Designing a minibinder against a Tistrella ACT domain-containing protein

An exposed β-strand edge beside a helix poses a double problem: a partner must satisfy backbone hydrogen bonds while fitting a surface of mixed nonpolar and charged side chains. The ACT domain-containing protein from Tistrella presents such a site to a 92-residue minibinder. All complexes here are predicted, and each outcome comes from a computed assessment of the interface, not a measurement.

Target: MLTATLSTTTAHLAPAAEAVAPATACFFVVAAAEVGTMSRVLEVFALRSLLPSRWHSQRVGGRADEVHIDVQLDDVVPGEAEKLARKLRQLVEVRQVLITFKAVAD

Starting binder and first lead: MTIEVKFTEEIGKEAEKRYEEYRKKFGDLVKDDEELMRKIRSSLAPKLKELDKALFEADEVIIERDEDKESKFSPVAAALALLLALIAFLNQ

In silico complex, binder last:
Amino acid sequence: MLTATLSTTTAHLAPAAEAVAPATACFFVVAAAEVGTMSRVLEVFALRSLLPSRWHSQRVGGRADEVHIDVQLDDVVPGEAEKLARKLRQLVEVRQVLITFKAVAD
Amino acid sequence: MTIEVKFTEEIGKEAEKRYEEYRKKFGDLVKDDEELMRKIRSSLAPKLKELDKALFEADEVIIERDEDKESKFSPVAAALALLLALIAFLNQ
């Protein structure tokens, strides 16, 4: 009764139809405020040759002492952005990663 | 305390220069960029400890790239550019 397994749904949507243009990806990262957290997050982006166009992080006191990190990457393919999010989620200090995309101007 | 840095063209040039120096120093000893970066982090450990503490103590960190420069860095040069920008701020 499955309308399809979602993994076969991607095969159902021809690969060429799934090719997506680069976009501006905005990452929102929630992580533990610990020594080294920021460096590890920064390194994930840098080691992929993806230098953020903008980074804004804030320490959020009183809420389990967390840091909230907003990262903007221009000109990134959504599949690559998802890979970055998965790498970020593997860090023990990272609690949540959300991705949104902005429309790329013509 | 707010840390605010910009990626300037000057920092990018310094990062590429240092990347070349590290590649000469360690390039034959490592198999990929992750190993190279690990060696670089080891050689910069005192400054990295200072940086990690500053990032931990800051209330806010803002990093902006010099406007529309579409720079293509190697992964290690990009990481070095980030580190150098942050270290330059700390030295002010």

The binder's second strand pairs with target strand S53 to R59, while its second and third helices meet the target helix spanning M38 to L47. Substitutions always refer to the binder.

1. F56N+R65P+F73Y alters a helix phenylalanine lying against target A33, E34, V35 and R59, a strand arginine hydrogen-bonded to target L51 and S53, and a loop phenylalanine contacting target S49 and L51. Predicted binding is about unchanged, and the lead stays. Binder N56 hydrogen-bonds to the target E34 backbone, perhaps offsetting the hydrogen bonds lost at binder positions 65 and 73.

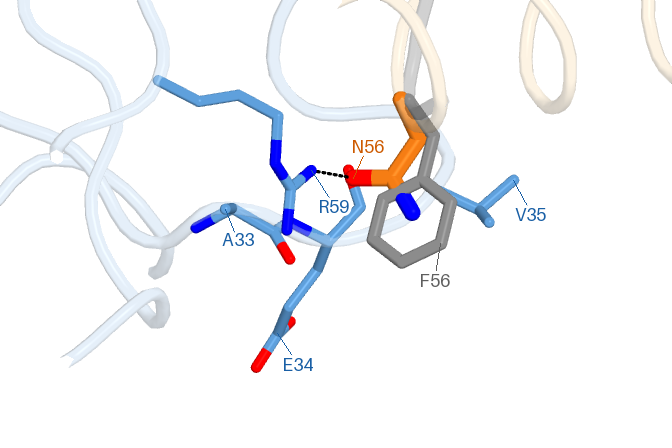
F56N beside target A33, E34, V35 and R59, with the old side chain gray, the new one orange and target residues blue. Here and below, any dashes link polar atoms that lie close in one sampled model; only those that persist from model to model count as bonds in the text.

2. E64D shortens a strand residue that only grazes target S53. The variant scores level with the current lead and is not kept. Binder D64 forms a salt bridge with target R54, but binder R65 loses its hydrogen bond to the target L51 backbone, so the changes may cancel.

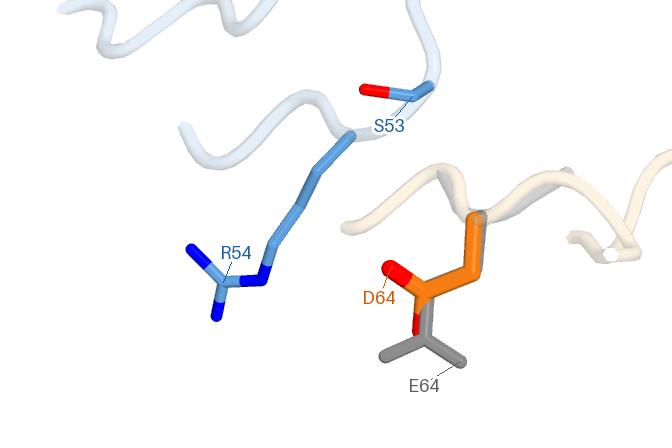
E64D with target S53 and R54.

3. F7M+F56D+D59K replaces the phenylalanines against target L51 and the target A33 to V35 loop, plus an aspartate whose backbone pairs with target R59. Predicted binding is far weaker. No reliable complex emerges; placing a carboxylate against a partly nonpolar loop may be costly, but the substitutions cannot be separated.

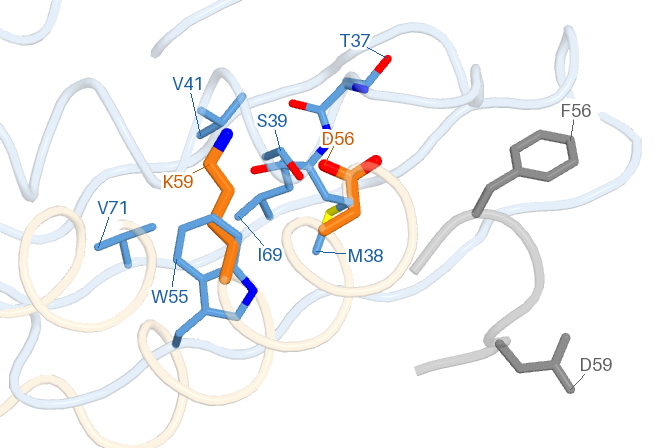
F56D+D59K laid onto the earlier pose, near target M38, S39, V41 and W55.

4. D59N+A79I neutralizes that same aspartate and enlarges a third-helix alanine that brushes target A46. The ranking hardly moves, so neither is retained. Binder N59 keeps the pairing with target R59, as suits a bond made through the main chain. Binder I79 reaches target E43 and A46 without evident net benefit.

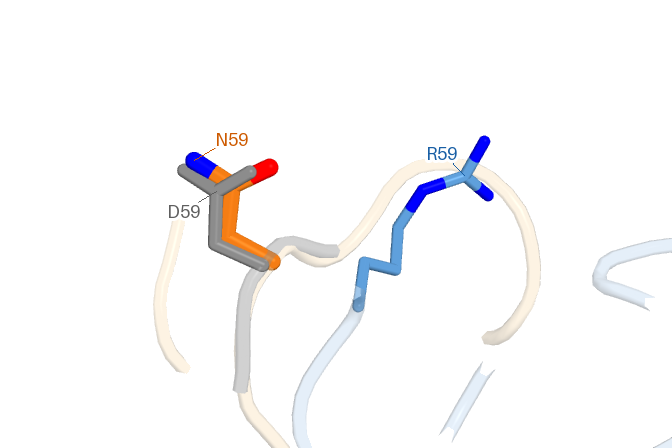
D59N with target R59.

5. E60L+I63V changes the pairing strand, where the glutamate hydrogen-bonds to target H56 and touches target Q58, and the isoleucine pairs with and rests against target W55. This variant is a poorer predicted binder. Binder L60 still touches target H56, but backbone bonds to target W55, S57 and R59 disappear, suggesting that side-chain fit helps hold the strands together.

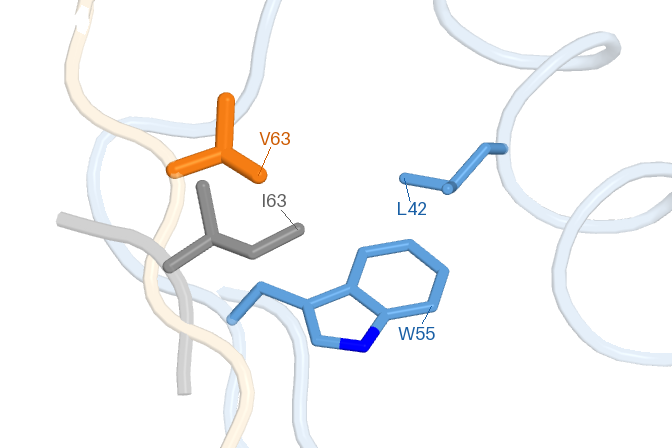
I63V with target L42 and W55.

6. F7I+V61T replaces a ring against target L51 and a strand valine that contacts target M38 and pairs with target S57. The design ranks better and becomes the current lead. Binder T61 preserves both interactions, binder I7 scarcely reaches target L51, and binder I63 now meets target L42. That added nonpolar packing may explain the gain, though neither substitution can claim it alone.

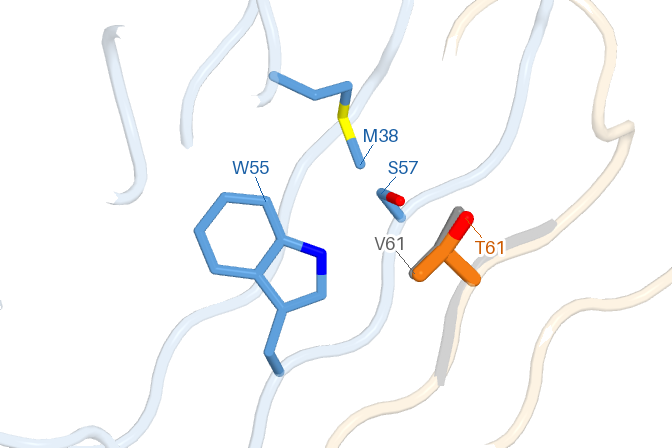
V61T with target M38, W55 and S57.

7. F56V+P75G removes the ring covering target A33 to V35 and a third-helix proline resting on target L47. The pair is expected to hurt greatly, and the binder cannot be placed with confidence. Valine and glycine are both mediocre helix formers, so local structure may suffer along with packing.

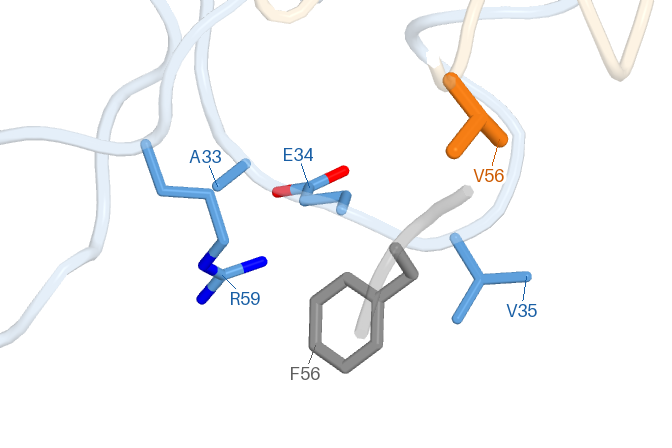
F56V laid onto the earlier pose, with target A33, E34, V35 and R59.

8. I63V, now alone, trims the strand residue that contacts target L42 and W55 and pairs with the latter's backbone. It scores far below the current lead, with no dependable binding mode. Since valine suits strands well, the likely cause is lost reach: isoleucine's extra carbon seems to fill the space between the target's helix and strand.

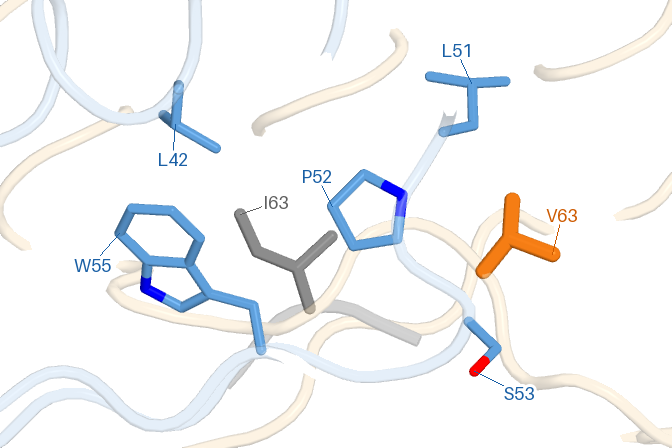
I63V laid onto the earlier pose, with target L42, L51, P52, S53 and W55.

9. R41H+T61Y+F73M changes an arginine salt-bridged to target E43, the threonine at target M38 and S57, and the phenylalanine at target S49 and L51. The result is a much poorer predicted binder. Its placement is too uncertain to show why, although tyrosine may be too bulky for binder position 61.

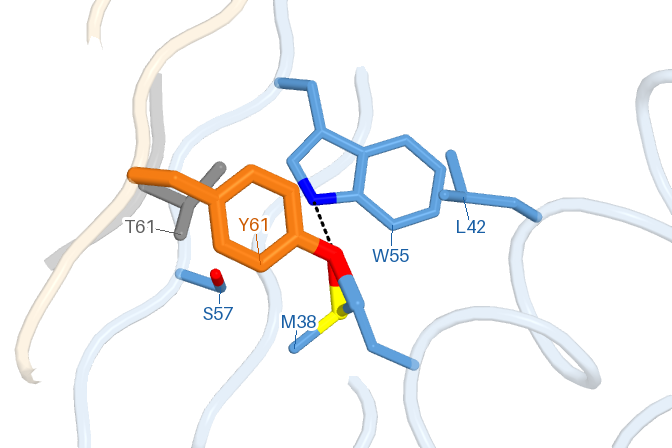
T61Y with target M38, L42, W55 and S57.

10. L55D puts a carboxylate in place of a second-helix leucine lying against target M38. Predicted binding weakens sharply, and no credible complex remains. This single substitution points to a need for nonpolar contact here, since aspartate is costly to strip of water and methionine offers no compensating charge.

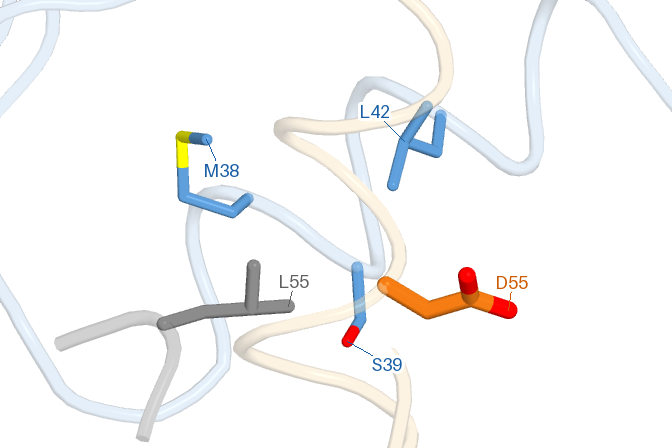
L55D laid onto the earlier pose, with target M38, S39 and L42.

11. F56I+P75W revisits the ring on target A33 to V35 and the proline on target L47. The variant ranks far worse and finds no convincing placement. As in round 7, a β-branched residue may fit the helix poorly at binder position 56, but losing the proline could equally explain both results.

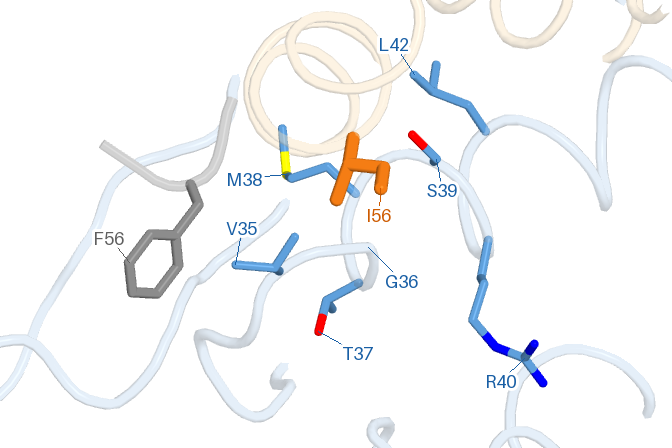
F56I laid onto the earlier pose, near target V35, G36, M38 and S39.

12. E60K+I63K+A78K installs lysines at positions that contact, respectively, target H56, target L42 and W55, and target A46 and L51. The design falls far below the current lead, without a trustworthy complex. Burying charge at the latter two nonpolar sites is a plausible cause, given the sensitivity of binder position 63.

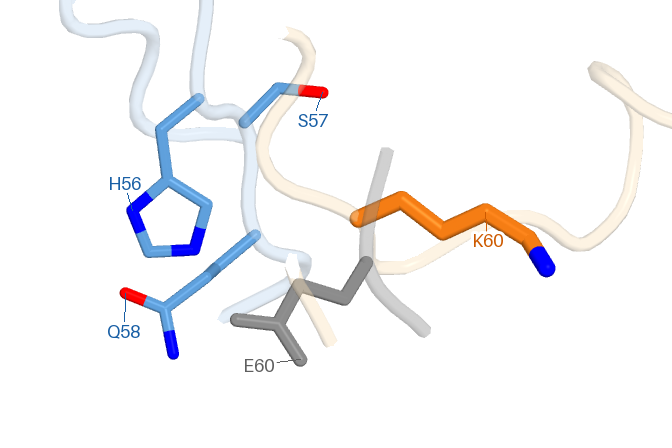
E60K laid onto the earlier pose, with target H56, S57 and Q58.

13. S71K+L83Y changes a loop serine and a third-helix leucine, neither in consistent contact with the target. Predicted binding is stronger, and both are carried forward. Binder Y83 lies against target E43 and hydrogen-bonds to it, while binder K71 has no regular partner. The new bond may outweigh packing lost at target L42 and A46, although the tyrosine is not tested alone.

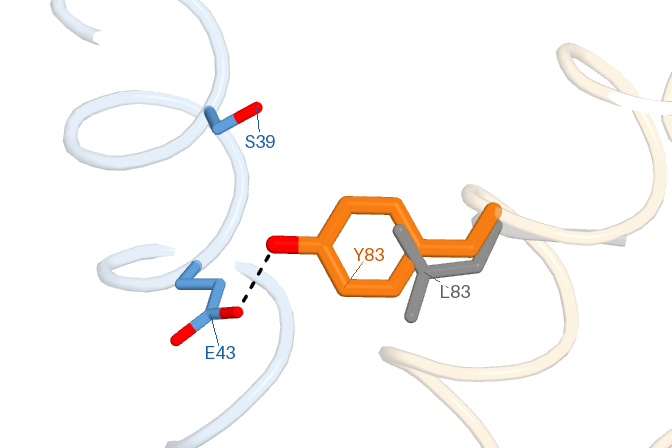
L83Y with target S39 and E43.

14. R41L replaces the second-helix arginine that leans on target E43 and forms a salt bridge with it. The variant scores above the current lead and succeeds it. Binder L41 only skims target E43 and L47, but binder E34 and R38 now meet target L47, and binder A79 meets target A46, while binder F73 loses its contacts. Closer helix packing is apparently worth more than the ion pair.

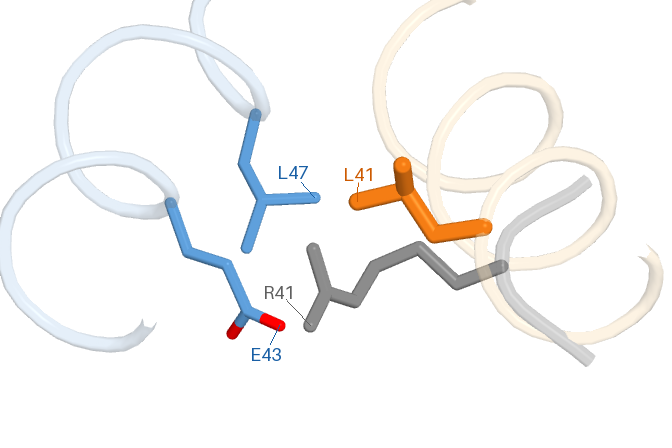
R41L with target E43 and L47, the old binder laid onto the new pose.

15. T61Y+P75T+Y83K alters the threonine paired with target S57, a proline now just brushing target S49, and the tyrosine now resting on target A46. Predicted binding is much weaker. Yet binder Y61 keeps the pairing and touches target M38, binder T75 meets target S49, and binder K83 forms a salt bridge with target E43. These contacts do not explain the loss.

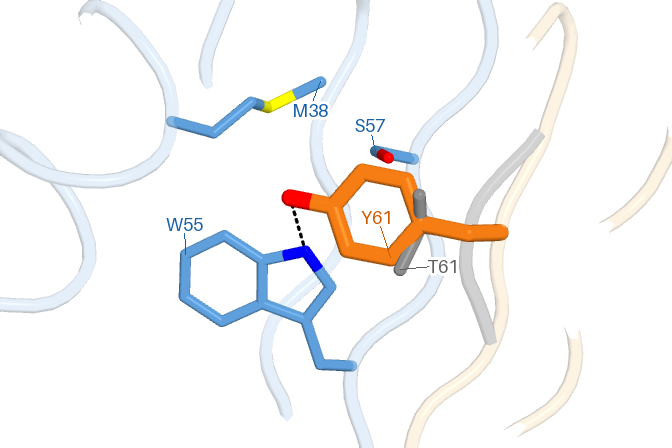
T61Y beside target M38, W55 and S57.

16. T61V+E64T+K69L changes the threonine paired with target S57, a glutamate now salt-bridged to target R54, and a loop lysine with no lasting contact. The combination is a better predicted binder and is kept. Binder V61 retains the pairing and nestles against target M38 and W55, while binder T64 and L69 make only glancing contact. Nonpolar packing may contribute, but round 6 improves with the reverse substitution, so valine alone cannot be credited.

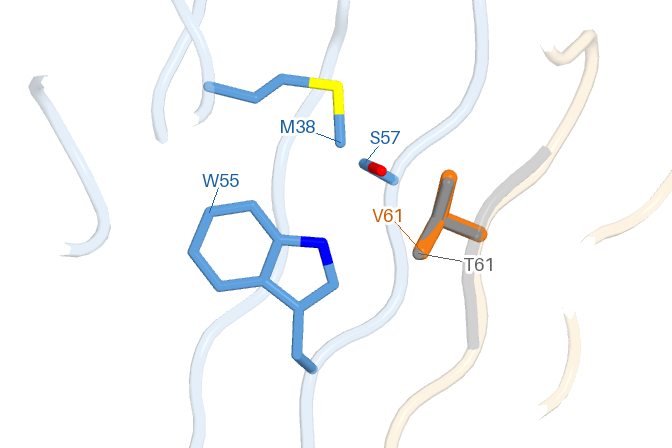
T61V with target M38, W55 and S57.

The round 16 design is the best overall and ranks far better than the start, with a confidently predicted interface. It carries F7I+R41L+E64T+K69L+S71K+L83Y, with position 61 back at valine.

Final binder: MTIEVKITEEIGKEAEKRYEEYRKKFGDLVKDDEELMRKILSSLAPKLKELDKALFEADEVIITRDEDLEKKFSPVAAALALYLALIAFLNQ

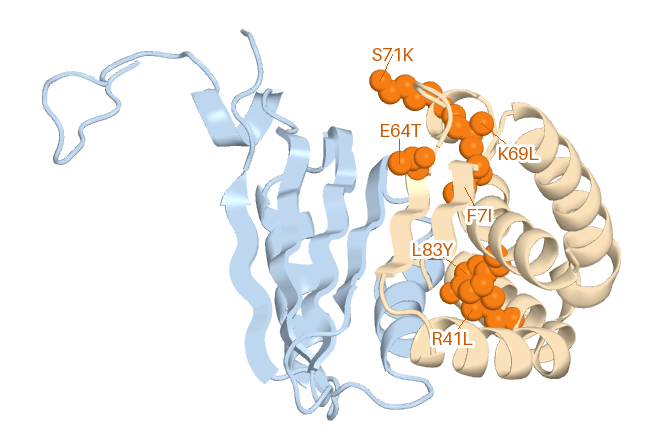
The final complex, target pale blue and binder pale orange, with side chains that differ from the start as orange spheres.

The predictions favor a binder whose residues 59 to 63 pair with the backbone of target W55, S57 and R59, supported by well-fitted side chains. The clearest preferences are isoleucine at binder position 63, against target W55, and a nonpolar residue such as leucine at 55, against target M38. Binder position 61 suits compact valine or threonine, and binder E60 supplies a hydrogen bond to target H56. Binder F56 covers the target A33 to V35 loop, although asparagine is tolerated in one combination. Along the target helix, leucine is favored over arginine at binder position 41, and tyrosine at 83 is favored together with lysine at 71, which ends up salt-bridged to target D75.

The predictions disfavor shortening binder I63 or making binder L55 acidic. With less certainty, because these substitutions come in groups, they also argue against lysine at binder positions 63 and 78, tyrosine at 61, aspartate or β-branched residues at 56, and replacing the proline at 75.